The target is 5-formyltetrahydrofolate cyclo-ligase from Alphaproteobacteria.

Target sequence: MKIDNLKSNQRKIFLKLRSKIKKKNLNAESKIVENLKNFNYLDKFEIVASFISINSEISMIKLNDFLLSNGKKLCLPVIKNDSLIFRQYEIGNDLKKGKFNIPEPHENKPELVPDLIFTPCLAFDEKGYRLGYGGGFYDKTFKKFNKENHNFNSIIVAFEDQKVDNVIIDANDMKVDYMLTEKKVYKSK

Starting minibinder sequence: DDDRDDDLSPEELEEILRIILQQFETVYRRFKRYDGGDDDDDEDFEFAYKMFKALMKMLEKRMQ

Backbone model:
């Protein structure tokens, strides 16, 4: 049995659960901004890769506005081959439909190399592992950046109730440094 | 005699089973919390139970 088959079944379960969590947590987008203000290390980062929320993901609208008003450069992921590049984003920029209908910046926007990366998930654990959508794009990008000796930190942004005791992982899964939820910001173990 | 999946050792499979059982308990409690805790929400409970049974059946085939 392959671990990807187990992850596929788990994705269906956690996708349904996240939809229920979102409906009961309408204030979460404001709460993650308040919790990020308590993140003592935010001033160390200048170029932040964020994301545009899809489906039942926790809304990033207020967080992205806060990051821009706090002097950060924002960028958004663009799927290129099997990993991600990041292109500059400002609130109100037109976005195109990228691969899998994910909104992404147009090709004329500058590519940036982020020092802080926010990532969504379907589920996560205290060790900082995520259950994602199955493409492994963030994991492959983190490996690429490590091979290039590019220094960065990573933060899962999610609802707290997306946390599980353990995510099923394999050798390709990369952990993040921190978690940011509507309840708190905390370091992975 | 060589029909077993050689991607996973017996120890790895036991660990995956433990994780799946923990996840089932977590998912069940959360469906119940987010569906308002009503005794009549058989649909979400049956969904979680069916997913759990499917996962266990897949794992049982590997352990044979």
């Amino acid at each position: 049995m392959k671990i990807d088959n187990l992850k596929s079944n788990q994705r269906k379960i956690f996708l349904k659960l996240r939809s229920k969590i979102k409906k009961k947590n309408l204030n979460a987008e404001s709460k993650i901004v308040e919790n990020l203000k308590n993140f003592n290390y935010l001033d160390k980062f200048e170029i932040v890769a964020s994301f545009i929320s899809i489906n039942s993901e926790i809304s990033m609208i207020k967080l992205n506005d806060f990051l821009l008003s706090n002097g950060k450069k924002l960028c958004l992921p663009v799927i290129k081959n099997d990993s991600l590049i990041f292109r500059q984003y400002e609130i109100g920029n037109d976005l195109k439909k990228g691969k899998f209908n994910i909104p992404e910046p147009h090709e004329n926007k500058p590519e940036l190399v982020p020092d802080l990366i926010f990532t969504p998930c379907l589920a996560f654990d205290e060790k900082g592992y995520r259950l994602g959508y199955g493409g492994g794009f963030y994991d492959k990008t983190f490996k690429k950046f490590n091979k290039e000796n590019h220094n960065f930190n990573s933060i899962i942004v999610a609802f707290e109730d997306q946390k599980v005791d353990n995510v099923i992982i394999d050798a390709n899964d990369m952990k993040v440094d921190y978690m940011l939820t509507e309840k708190k910001v905390y370091k992975s173990k | 005699d060589d029909d077993r999946d050689d991607d996973l050792s017996p120890e790895e499979l036991e660990e995956i089973l433990r994780i799946i059982l923990q996840q089932f308990e977590t998912v069940y409690r959360r469906f119940k919390r987010y569906d308002g805790g009503d005794d009549d929400d058989d649909e979400d409970f049956e969904f979680a139970y069916k997913m759990f049974k499917a996962l266990m059946k897949m794992l049982e085939k590997r352990m044979q």

All structures and effects on binding described here were computed predictions rather than measurements.

## Position 13 in the first helix

The first variant, L13→A, was predicted to leave binding essentially unchanged. Neither leucine nor alanine made steady contact with the target, and the starting design was kept.

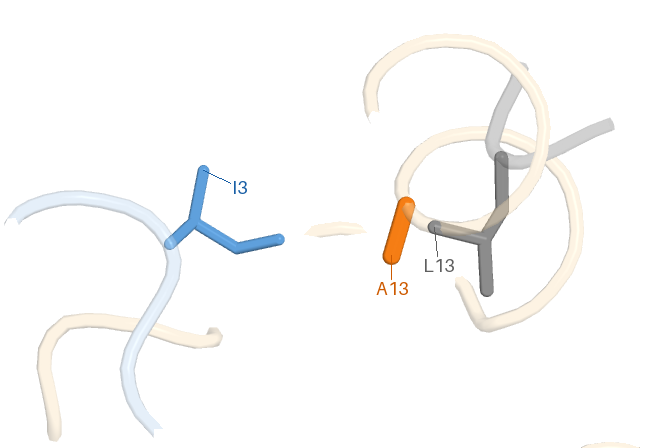
L13→A near target I3, with the old side chain gray, the new one orange and target residues blue. Dashes in these pictures mark polar contacts in a single prediction; the discussion ignores those that don't recur across predictions.

## The N-terminal loop

Together, D2→I and R4→P were predicted to benefit binding. Neither original residue held a steady target contact. The new I2 lay against target I3 and D170 and formed a backbone hydrogen bond with A171, while P4 rested on target D170. Binder L8 also gained a backbone bond to target M1. The pair probably anchored a loose tail, and this variant became the best design so far.

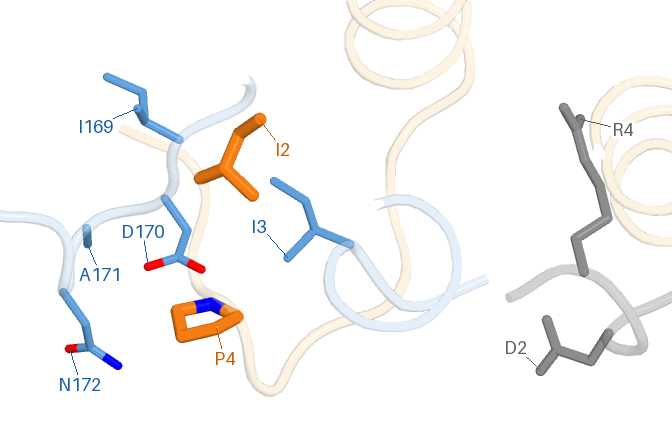
D2→I and R4→P with target I3 and I169 through N172, the old binder overlaid on the new pose.

## Position 55 in the second helix

Relative to the best design so far, L55→E strengthened the predicted interaction and was carried forward. Neither side chain steadily touched the target, so any effect was probably indirect. Elsewhere, binder I19 gained contact with target I168, and binder F52 with target N9.

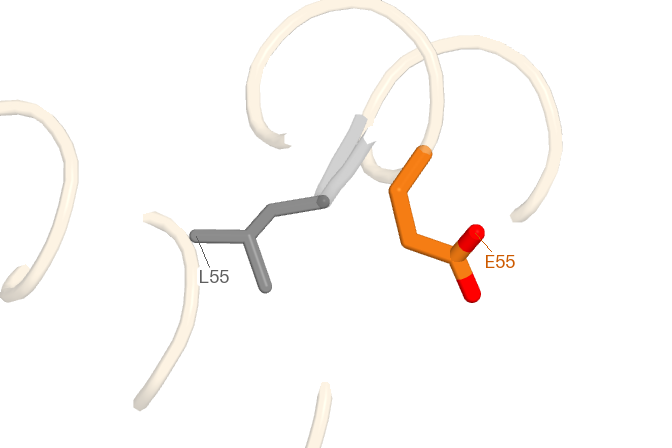
L55→E, with the old binder overlaid on the new pose.

## Two aromatic residues

When F31→Y and Y34→L were introduced, the modelled complex was far weaker. Tyrosine at 31 kept target L17 and K20 but lost K16. Leucine at 34 still reached target K20, I21 and K24 but lost D161, having no hydroxyl to offer its carboxylate. The binder's tail also let go of target D170 and A171. The two mutations' shares could not be separated, and neither was kept.

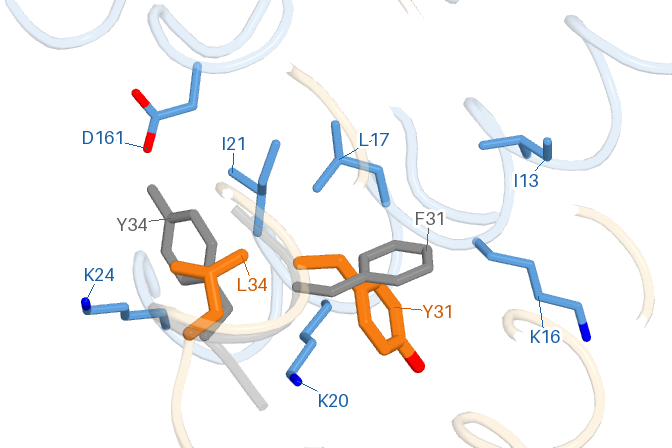
F31→Y and Y34→L with target K16, L17, K20, I21, K24 and D161.

## Histidine at position 20

I20→H made a far poorer predicted binder and was discarded. Isoleucine had nestled among target L6, Q10 and I168, whereas the histidine variant could not be placed reliably. A polar ring plausibly suited this largely aliphatic patch badly.

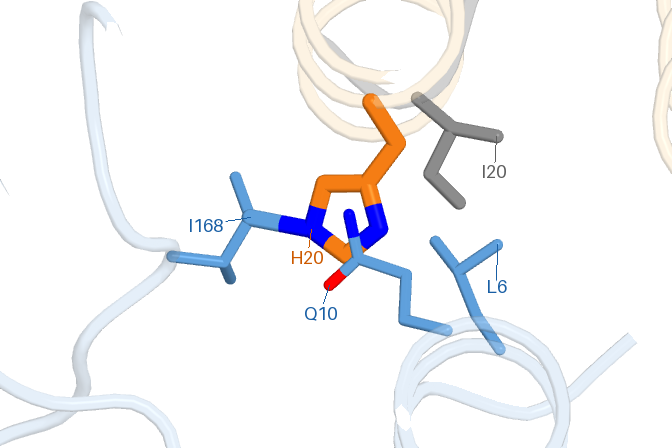
I20→H with target L6, Q10 and I168.

## Positions 19 and 34

The variant bearing I19→V and Y34→F fell far short of the best design so far in the prediction and was dropped. Binder I19 had touched target N166 and I168, and Y34 had hydrogen-bonded to target D161. The mutations shortened one side chain and removed the other's hydroxyl. No dependable binding geometry emerged, and either could have been responsible.

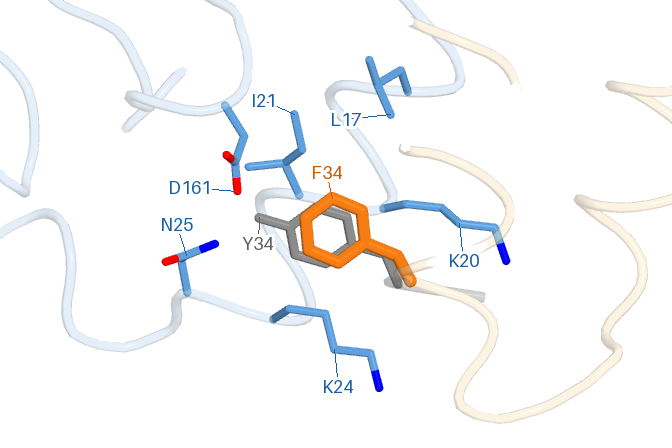
Y34→F with target L17, K20, I21, K24, N25 and D161.

## Methionine at position 31

For F31→M, the prediction was sharply reduced binding, so phenylalanine stayed. Methionine touched the same target residues, K16, L17 and K20, although the binder's tail lost D170 and A171. The local contacts did not explain the drop. Perhaps a rigid, flat ring supported the flexible lysine chains better.

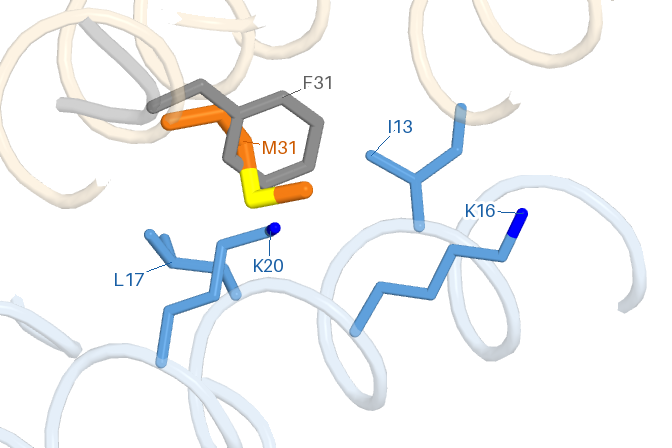
F31→M with target I13, K16, L17 and K20.

## Position 11

E11→A was predicted to be detrimental to binding and was not retained. Neither residue had a steady partner on the target. Binder I19 lost target N166, and binder D41 lost a salt bridge to target K20, but the contacts did not reveal why.

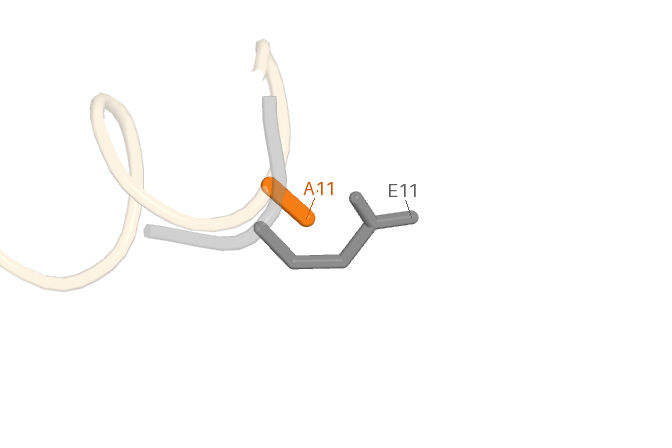
E11→A on the binder.

## Positions 23 and 30

Combining Q23→N with R30→V made the computed interaction much weaker, and the pair was set aside. Asparagine preserved the glutamine's contacts and added target V164. Valine still touched target L17 and D161 but could not replace the arginine's hydrogen bonds to the backbone of D161 and K163. The binder shifted, and its I2 came away from the target.

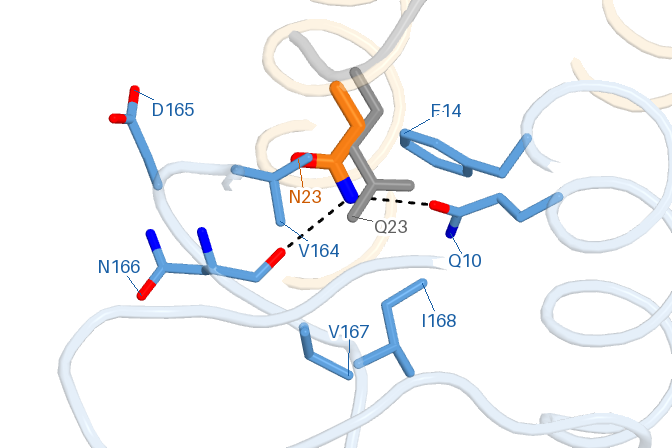
Q23→N with target Q10, F14 and V164 through I168.

## Asparagine at position 34

With Y34→N, the predicted complex was far weaker and had no reliable arrangement, so tyrosine remained. It had spanned target K20, I21 and K24 while hydrogen-bonding to D161, probably too much for a small amide to do. The earlier leucine and phenylalanine variants, though each carried a second mutation, also fitted a need for both ring and hydroxyl.

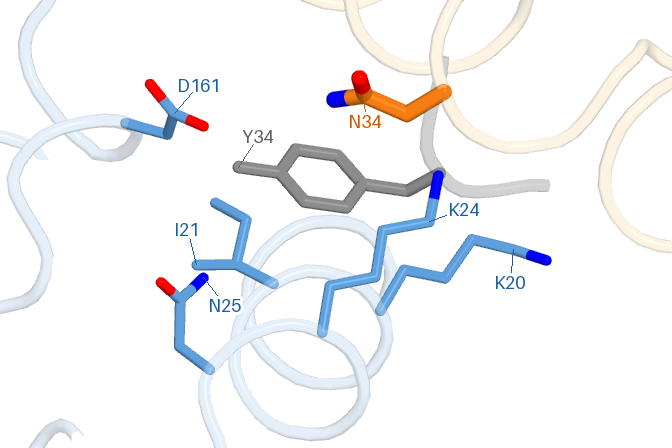
Y34→N with target K20, I21, K24, N25 and D161.

## Position 52

F52→G yielded a much poorer predicted binder and was rejected. Phenylalanine had leaned on target L6 and N9, whereas glycine only grazed N9. The binder moved and its I2 lost its hold. Removing the ring probably cost packing, and glycine may also have loosened the second helix.

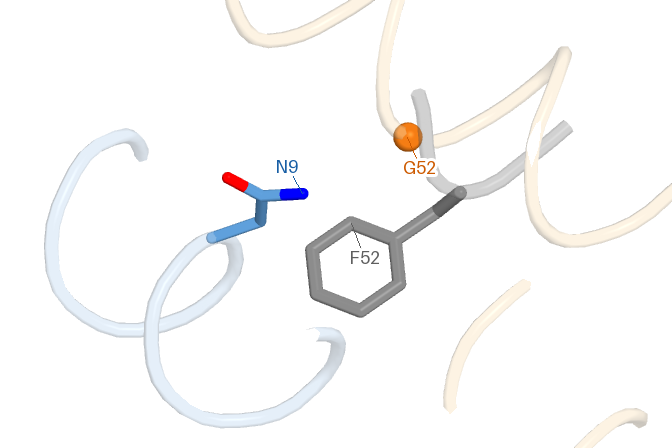
F52→G with target N9, the old binder overlaid on the new pose.

## Proline at position 20

The variant bearing I20→P was predicted to underperform the best design so far by a wide margin and was not kept. Isoleucine's fit against target L6, Q10 and I168 gave way to an uncertain placement. Proline lacks a backbone NH and probably disturbed the helix, besides filling the patch poorly.

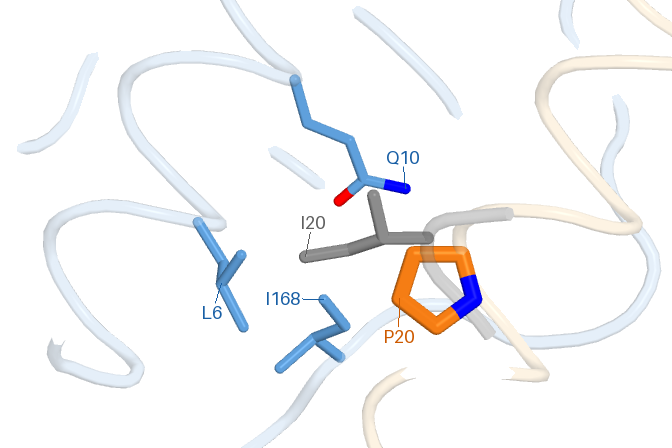
I20→P with target L6, Q10 and I168.

## Position 23 alone

For Q23→N by itself, the prediction was enhanced binding, and the variant became the best design so far. Like glutamine, asparagine touched target F14 and hydrogen-bonded to Q10 and the backbone of N166, but it also contacted V164. The shorter amide apparently fitted more snugly. This pointed to R30→V as the damaging member of the earlier pair.

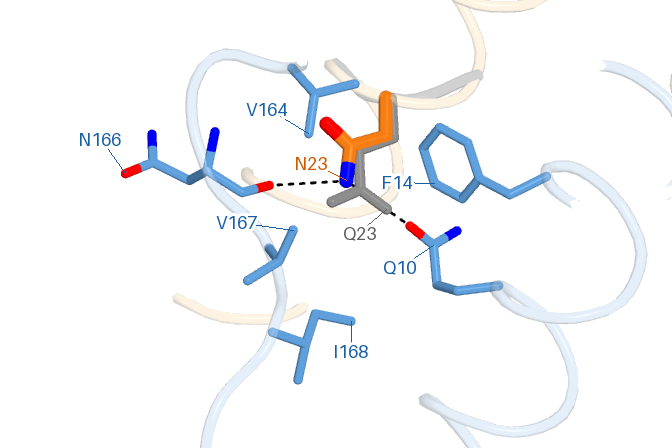
Q23→N with target Q10, F14, V164, N166, V167 and I168.

## Position 13 revisited

Applied to the updated binder, L13→A was predicted to harm binding, and leucine was retained. It now brushed target M1 and L6, while alanine reached only M1, and binder F45 lost target I13. A mutation that had been neutral may have mattered once the surrounding interface changed.

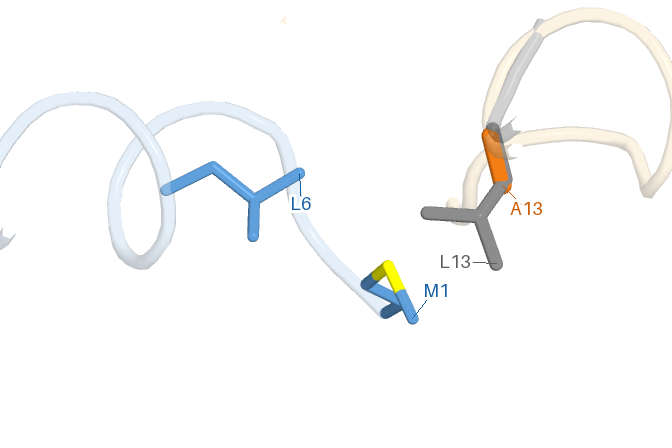
L13→A with target M1 and L6.

## Position 6

D6→W made the modelled interaction much weaker and was discarded. Aspartate had lightly touched target M1 and K2. Tryptophan found no steady partner, and binder D1 and I2 lost contacts. The bulky ring may have unsettled the tail's anchoring.

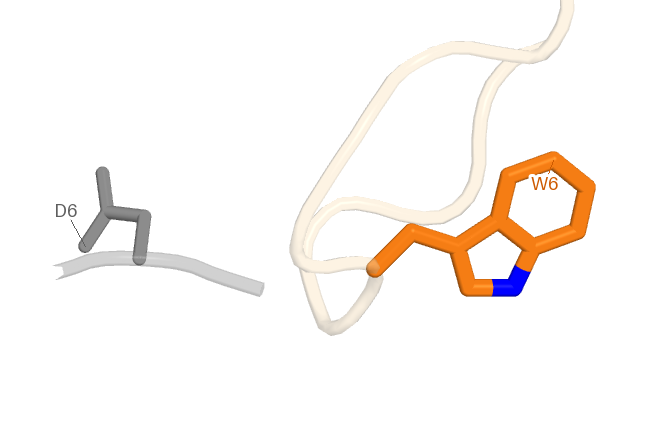
D6→W, with the old binder overlaid on the new pose.

## Positions 7 and 47

When D7→E and F47→E were introduced, the predicted complex was about as tight as before, so neither was adopted. Aspartate at 7 had skimmed target M1 and K2, and glutamate hydrogen-bonded to the M1 backbone. Binder F47, which touched target I13 and K16 in the starting design, no longer had a steady contact, nor did its replacement.

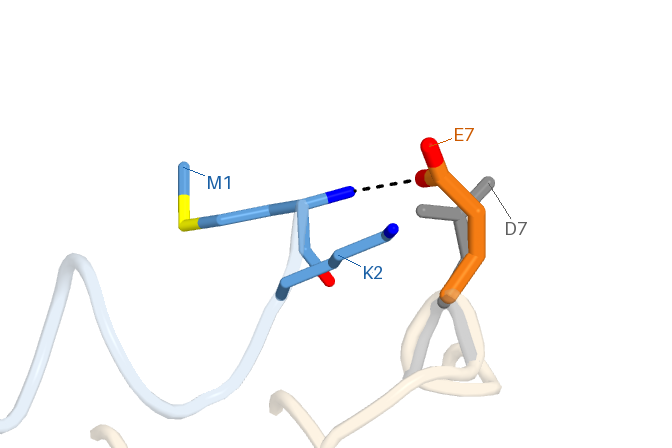
D7→E with target M1 and K2.

## Positions 7 and 51

D7→E with M51→E gave a poorer predicted binder and was not carried forward. This time glutamate at 7 merely skimmed target M1 and K2, as aspartate had. Neither residue at 51 steadily touched the target. The preceding variant cast suspicion on M51→E, but it was never tried alone, and the contacts offered no clear cause.

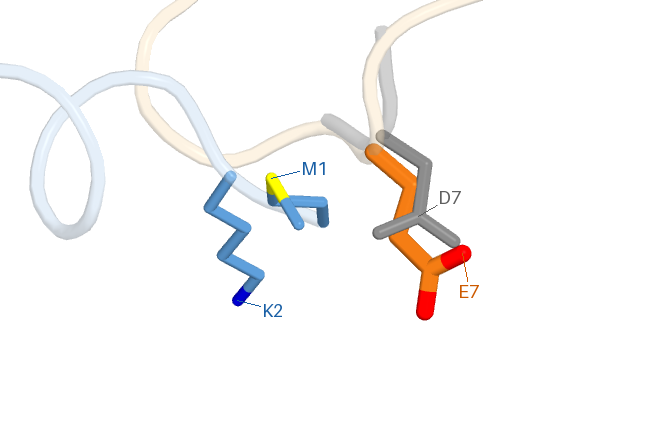
D7→E with target M1 and K2.

## What the predictions favored

The best design overall carried D2→I, R4→P, L55→E and Q23→N. It was predicted to bind far better than the starting design, with a confidently modelled interface.

Final sequence: DIDPDDDLSPEELEEILRIILQNFETVYRRFKRYDGGDDDDDEDFEFAYKMFKAEMKMLEKRMQ

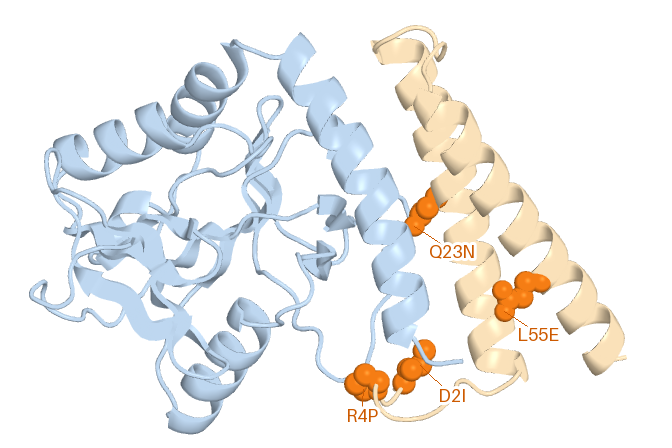
The final complex, with the target pale blue, the binder pale orange and the changed side chains as orange spheres.

The predictions favored an interface carried by the binder's first helix. It called for an aliphatic I20 against target L6, Q10 and I168, and a short amide at 23 bonding to target Q10 and N166. Further along, R30 bonded to the target backbone at D161 and K163, F31 lay over target K16, L17 and K20, and Y34 supplied both a ring and a hydrogen bond to target D161.

Support came from F52 against target L6 and N9, and from the I2 and P4 pair holding the tail near target D170 and A171. Glutamate was preferred at 55 despite lacking steady contact.

The predictions argued against histidine or proline at 20, trimming R30, Y34 or F52, methionine at 31 and tryptophan at 6. Even residues with little or no target contact, such as binder E11 and L13, were not reliably safe to replace.